The target is an Rrf2 family transcriptional regulator: MSANSRLTIAAHALAWIGLYQRQGHEVATSEQIAASANTNPVVIRRLLGELRRSGLVESRRGVGAGWSLARELGSMTLLDVYEAVEPGPLFAMHRTTPDQGCVVGHGIQPAMRDVYEGIEETVRHELARVTLEDVLRNVLATPR

The starting design is a 63-residue minibinder: SEDEELDEFDLLAIAAYGAFLAAKGQPKSYEELKAEYRAMSNEEQDYWFIQGLDLEEEMRKAA

In silico complex, binder last:
């Protein structure tokens, strides 16, 4: 698994926007979200672009440009976010084709692909069980 | 010189900015547009980033 923080930061952004909107605000800026995540606004902006393409956020152009949720946090799962921001498989195959004259070299990639597809399905199943509302609820339950 | 990576969203933002300037009779080269975009405030970059996303969406609908 790539040890990247994209899923976590995207979930952070969505929960933050959701809470911000519950406090009566219409849109959030990349700079506001980045301050909460203690990260670069460029990173946030790129993630928000991917989230918009997947229908999880909307954007407002013009004066007061910013970002808002496209739907309720309770209607979004971590699987929705994962699919929006994680582009690749958890495990990689050989960079080059194995020796096809070897029975192991010939069969190893198909065999491992079947194993990896099963693992990917399990990960997706578990992510689908968690809504962004669950995430925010857990955040708000954390002692200050 | 150091190469800073721009992703496809940044390229869309730069294209939207460039189209705006061209419509005003002030076309600029890609290198000039890139430099100006990188020098913008976060608010200005949000503005053009969102315009770039809108432009891409409009181009898809027209195709």
């Amino acid at each position: 698994m790539s040890a990247n923080s994209r899923l976590t930061i995207a979930a952070h952004a969505l929960a933050w926007i959701g809470l911000y909107q519950r406090q009566g605000h219409e849109v959030a800026t990349s700079e506001q979200i980045a301050a909460s995540a203690n990260t670069n606004p460029v990173v946030i902006r790129r993630l928000l672009g991917e989230l918009r393409r997947s229908g999880l956020v909307e954007s407002r152009r013009g004066v007061g440009a910013g970002w808002s949720l496209a739907r309720e946090l309770g209607s979004m799962t971590l699987l929705d976010v994962y699919e929006a921001v994680e582009p690749g498989p958890l495990f990689a195959m050989h960079r080059t084709t194995p020796d096809q004259g070897c029975v192991v070299g010939h069969g190893i990639q198909p065999a491992m692909r079947d194993v990896y597809e099963g693992i990917e399905e399990t990960v997706r199943h578990e992510l689908a069980r968690v809504t962004l509302e669950d995430v925010l609820r857990n955040v708000l339950a954390t002692p200050r | 010189s150091e190469d800073e990576e721009l992703d496809e969203f940044d390229l869309l933002a730069i294209a939207a900015y460039g189209a705006f300037l061209a419509a005003k009779g002030q076309p600029k080269s890609y290198e000039e547009l890139k430099a100006e975009y990188r020098a913008m405030s976060n608010e200005e970059q949000d503005y053009w980033f969102i315009q770039g996303l809108d432009l891409e969406e409009e181009m898809r609908k027209a195709a």

The site on the target is rich in arginine. A helix presents Arg45, Arg46, Arg52 and Arg53, with Gly49 between them, and nearby lies a strand-loop-strand segment running from Ser59 to Trp67. The binder meets this surface with its N-terminal loop, its first helix and, most extensively, its third helix. All structures and binding outcomes here are computed, and none has been measured in an assay.

Against the target, F49W+D54E makes for a much worse predicted binder. In the starting design, Phe49 of the third helix rests against the target's Arg45, Gly49 and Trp67, while Asp54 forms salt bridges with the target's Arg52 and Arg61. Both substitutions keep the chemistry but add size, which a close fit may not allow. The mutant cannot be placed reliably, so the cause stays uncertain.

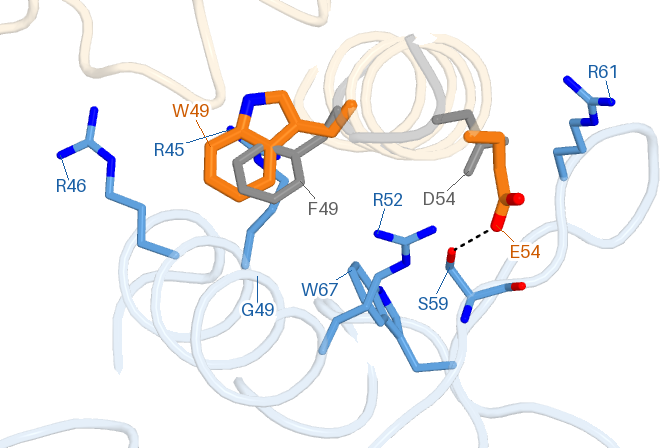
F49W+D54E near the target's Arg45, Gly49, Arg52, Arg61 and Trp67, with old side chains gray, new ones orange and target residues blue. The close-ups each come from a single predicted structure, whose polar contacts are dashed; the text follows the consensus of the predictions, so the two can differ.

The F9I+E57M mutant has a far lower predicted affinity than the best design so far. Phe9, on the binder's first helix, covers the target's Gly49, Glu50 and Arg53, and Glu57, on the third, pairs with the target's Arg52. Isoleucine offers less surface and methionine has no charge, but without a dependable model of the complex, neither can be singled out.

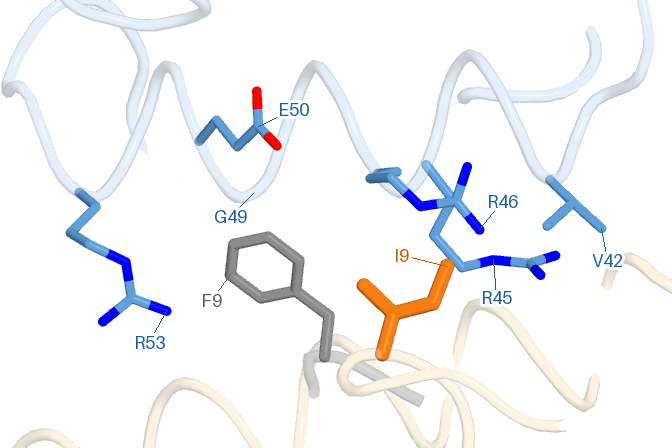
F9I beside the target's Arg46, Gly49, Glu50 and Arg53.

Introduced into the binder, Y37E+E56Q leaves the predicted affinity about the same. Gln56 replaces a salt bridge to the target's Arg53 with a hydrogen bond, suggesting that the charge is dispensable here. Tyr37, on the second helix, only grazes the target's Arg45, and Glu37 makes no lasting contact. The binder's Glu5 and Asp7 also lose some contact with the target's Arg46. The starting design stays.

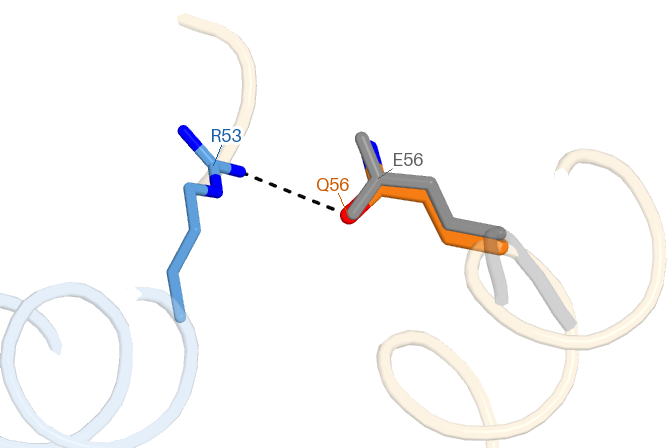
E56Q beside the target's Arg53.

With D46N+I50D, the modelled complex seems far more loosely bound. The binder's Asp46 normally hydrogen-bonds to the backbone and side chain of the target's Ser30 and pairs with its Arg45, while Ile50 nestles against the target's Ser59 to Arg61 and Ala65 to Trp67. No trustworthy placement emerges, plausibly because one substitution removes a useful charge and the other puts a charge where a nonpolar group fitted.

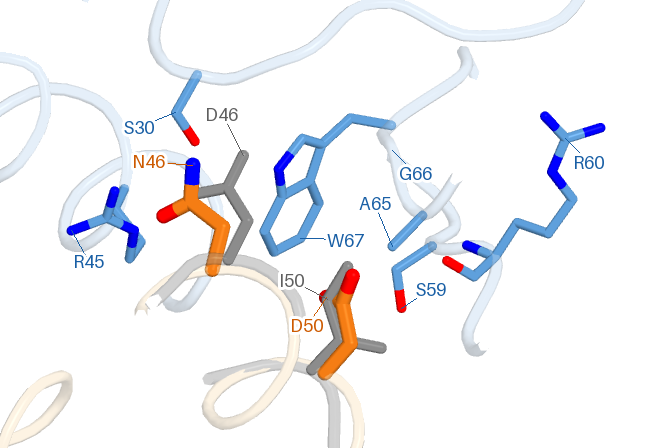
D46N+I50D laid onto the earlier design's pose, with the target's Ser30, Arg45, Ser59 and Trp67.

L53A+E57A sends predicted binding sharply downward. The binder's Leu53 lies against the target's Arg52 and Trp67, and Glu57, one turn along, pairs with that same arginine. Two alanines would strip away both the nonpolar contact and the countercharge, though the mutant's position is too uncertain to confirm this.

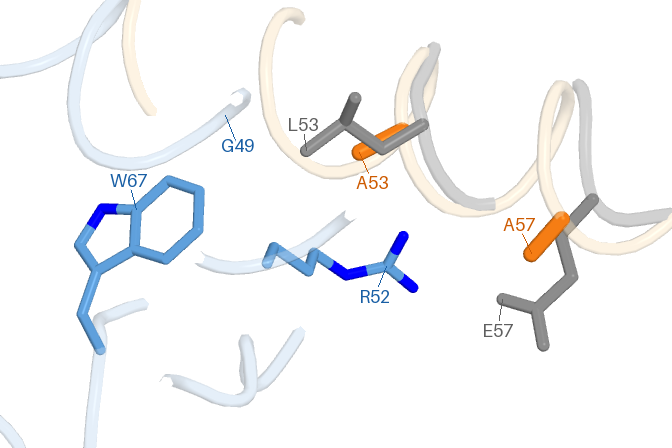
L53A+E57A with the target's Gly49, Arg52 and Trp67.

For D7S+Y30P, the predicted binding outlook is positive, and this becomes the best design so far. In the binder's N-terminal loop, Ser7 stays against the target's Arg46, with a hydrogen bond replacing the salt bridge. Position 30, in the binder's second helix, has no lasting target contact as either residue. Proline might help by shaping the start of that helix, but the contacts do not explain the gain.

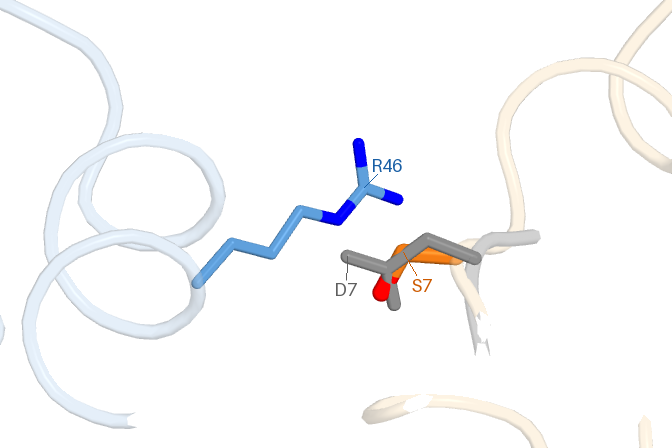
D7S next to the target's Arg46.

I50L+E57P makes for a far poorer binder in the prediction, with no reliable placement on the target. Leucine is as nonpolar as Ile50 but branches differently, and may fit less well between the target's Ser59, Arg61 and Trp67. Proline at 57 gives up the salt bridge to the target's Arg52 and can also distort the binder's helix, so either could be responsible.

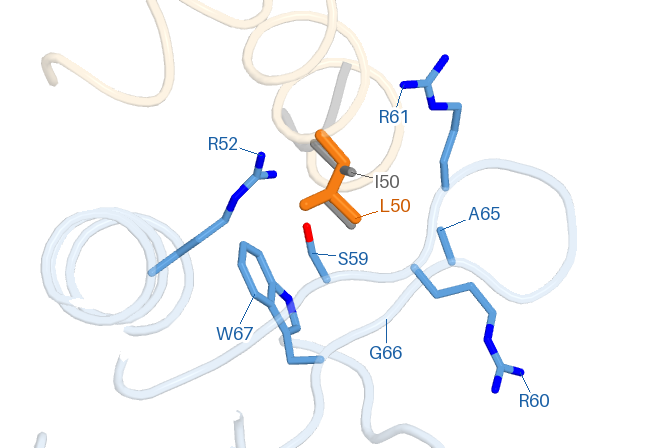
I50L laid onto the earlier design's pose, among the target's Ser59, Arg61, Ala65, Gly66 and Trp67.

The computed affinity of E5S+E57K falls well below that of the best design so far. The binder's Glu5 reaches the target's Arg46 through a backbone hydrogen bond, which serine could in principle keep. Lys57 is the likelier culprit, since it would face the target's Arg52 with a like charge, but the mutant finds no convincing pose in which to check.

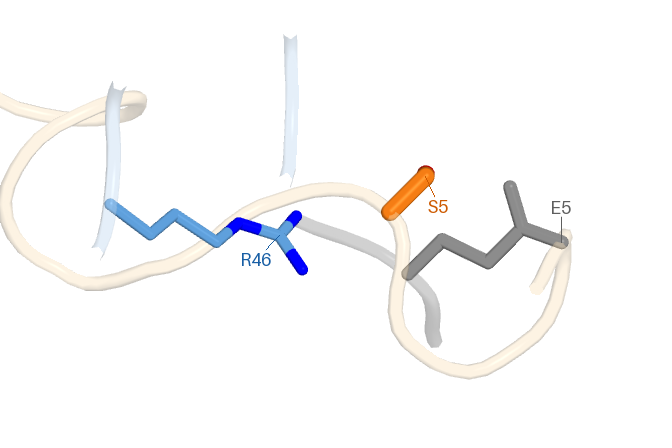
E5S near the target's Arg46.

Introducing I50T+E57A severely compromises the predicted affinity. The binder's Thr50 only brushes the target's Ser59, Arg60 and Arg61, losing isoleucine's contacts with Ala65, Gly66 and Trp67, and Ala57 scarcely reaches the target's Arg52. The binder's Leu53 gains a backbone hydrogen bond to that arginine, but its Ser7, Asn42 and Tyr47 all lose contacts. The smaller side chains apparently cannot hold the helix as closely.

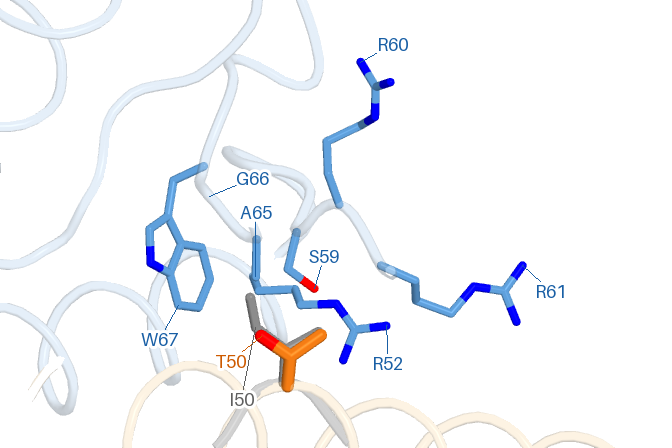
I50T among the target's Ser59, Arg60, Arg61 and Trp67.

With D46W+L53E, the complex is predicted to be much more loosely bound, and the binder adopts a different pose. Its Trp46 leaves the target's Ser30 and Arg45 for Met1, Arg6, Val43, Arg46, Leu47 and Glu50. Its Glu53 hydrogen-bonds to the target's Asn40, abandoning leucine's place by Gly49, Arg52 and Trp67. The new contacts look like a poor replacement for the original fit.

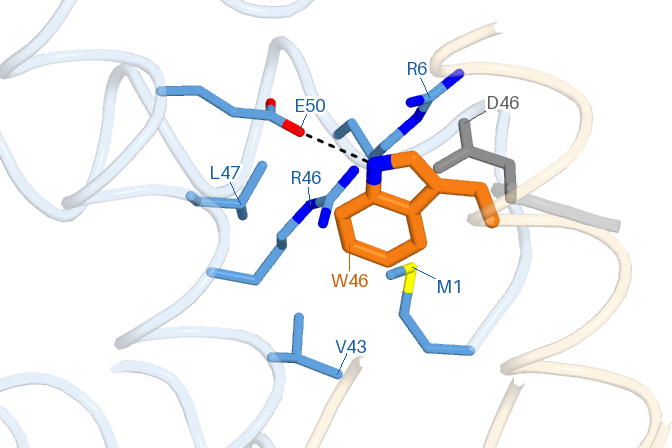
D46W with the old binder laid onto the new pose, near the target's Met1, Arg6, Val43, Arg46, Leu47 and Glu50.

For N42W+Y47Q, the direction of predicted binding is downward. The binder's Trp42 keeps asparagine's contacts with the target's Glu31, Pro41 and Arg45 and adds Val42. Gln47, however, only skims the target's loop, where tyrosine leaned on Gly62, and the binder's Gln51 loses a hydrogen bond to the target's Arg61. A weaker hold on that loop may outweigh the added surface.

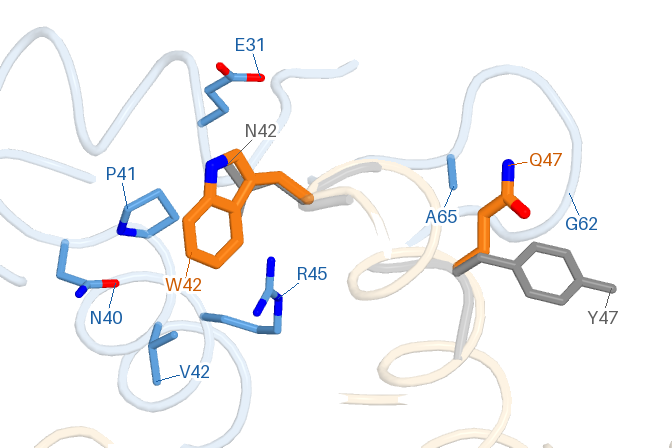
N42W+Y47Q with the target's Glu31, Pro41, Val42, Arg45 and Gly62.

The computed outlook for F9D+R38L is favorable, making it the best design so far. The binder's Asp9 trades a broad contact with the target's Arg46, Gly49, Glu50 and Arg53 for a salt bridge to Arg53. Polar links from the binder's Ser7, Glu8 and Gln51 disappear, and position 38, on its second helix, has no steady target contact before or after. The contacts do not account for the gain, which might come from Leu38 acting within the binder.

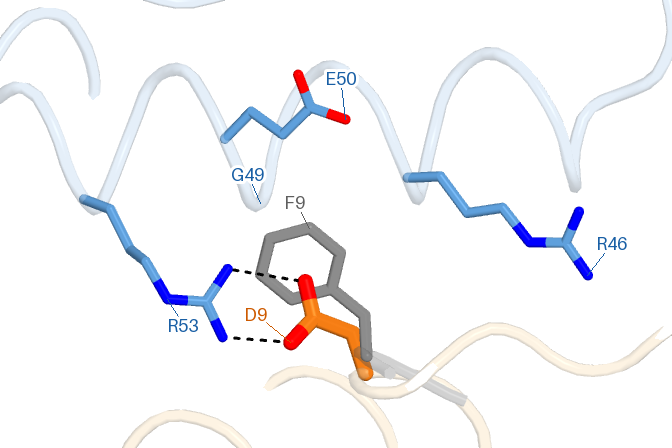
F9D facing the target's Arg46, Gly49, Glu50 and Arg53.

Against the target, S7E+E57Y gives a worse predicted binder. Glu7 adds a salt bridge to the target's Arg46 but also comes close to the like-charged Glu50 there. Tyr57 drops the salt bridge to the target's Arg52 and finds no stable partner. The repulsion and the lost pairing could both contribute.

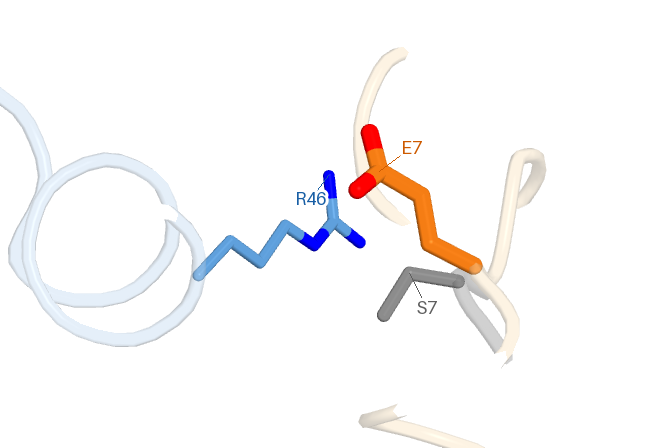
S7E beside the target's Arg46.

D46N+I50D, now made in the best design so far, again has a far lower predicted affinity. This time the binder settles in another pose, with its Asn46 at the target's Arg52 and Ser59 and its Asp50 paired with the target's Arg52 and Arg53. On this basic surface a new acid readily finds partners, but they do not seem to replace the original anchors.

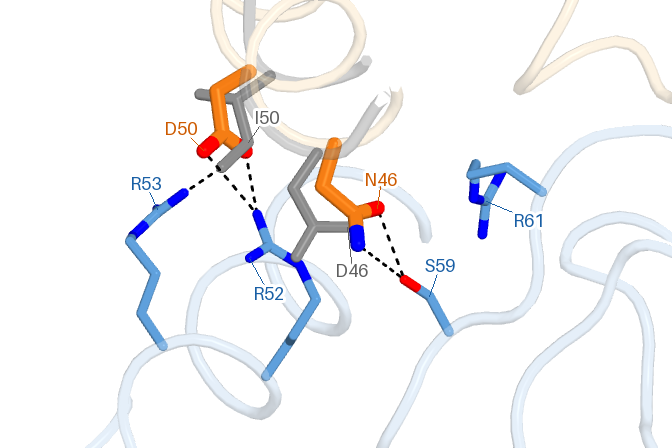
D46N+I50D with the old binder laid onto the new pose, near the target's Arg52, Arg53, Ser59 and Arg61.

With S1V+E56K introduced, the predicted affinity is essentially conserved, and the substitutions are not kept. The binder's first residue has no regular contact either way. Lys56 turns a salt bridge with the target's Arg53 into a meeting of like charges. Together with the glutamine result, this suggests that position 56 contributes little.

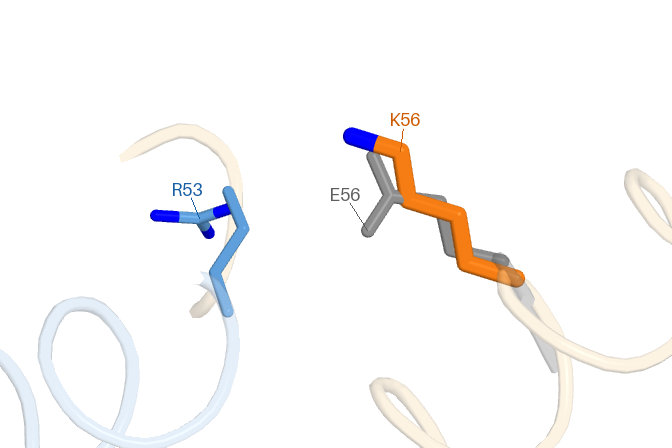
E56K next to the target's Arg53.

With D9F+D10E, the modelled complex seems more tightly bound, and both substitutions are kept. The restored Phe9 gives up aspartate's salt bridge and again covers the target's Arg46, Gly49, Glu50 and Arg53. The longer Glu10 keeps its salt bridge to the target's Arg46 and now also lies against it. The polar links from the binder's Ser7, Glu8 and Gln51 return. Since removing Phe9 also accompanied a gain, the ring cannot simply be given the credit.

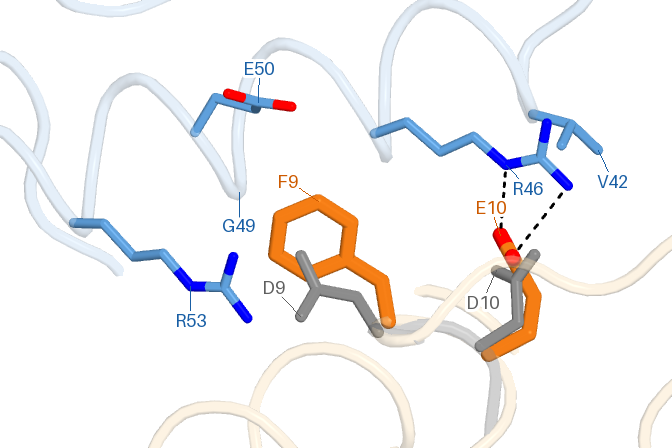
D9F+D10E with the target's Val42, Arg46, Gly49, Glu50 and Arg53.

That mutant is the best design overall. It carries D7S+D10E+Y30P+R38L relative to the start, has a confidently modelled interface and is predicted to bind far better: SEDEELSEFELLAIAAYGAFLAAKGQPKSPEELKAEYLAMSNEEQDYWFIQGLDLEEEMRKAA

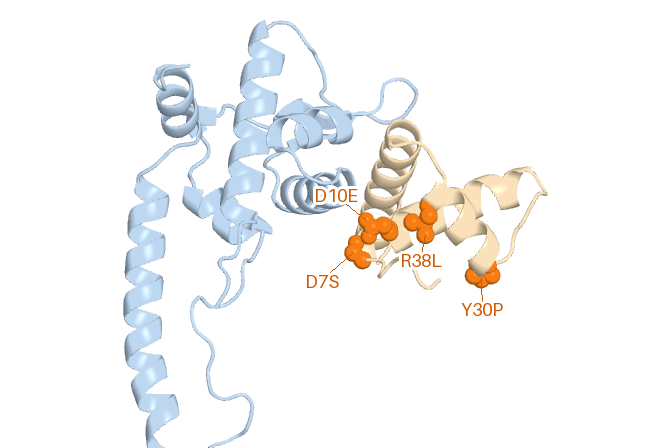
The final complex, target pale blue and binder pale orange, with side chains that differ from the start as orange spheres.

The predictions favor leaving the core of the binder's third helix intact, with the caution that every substitution came paired with another. That means an aspartate at 46 for the target's Ser30 and Arg45, and well-fitted nonpolar residues, Phe49, Ile50 and Leu53, around the target's Trp67. It also means acids at 54 and 57 for the target's Arg52 and Arg61, and probably Tyr47 against its Gly62 loop. Every mutant that alters the binder's 46, 50, 53 or 57 is predicted to bind worse.

The edges allow more freedom. The favored design meets the target's Arg46 with a small polar Ser7 and an acidic Glu10, position 9 accepts phenylalanine or aspartate, and position 56 tolerates even a reversed charge. The binder's Pro30 and Leu38 accompany gains without steady target contact. The predictions argue against resizing or charging the nonpolar core, against giving up Glu57, and against assuming that any extra acid will help on an arginine-rich surface.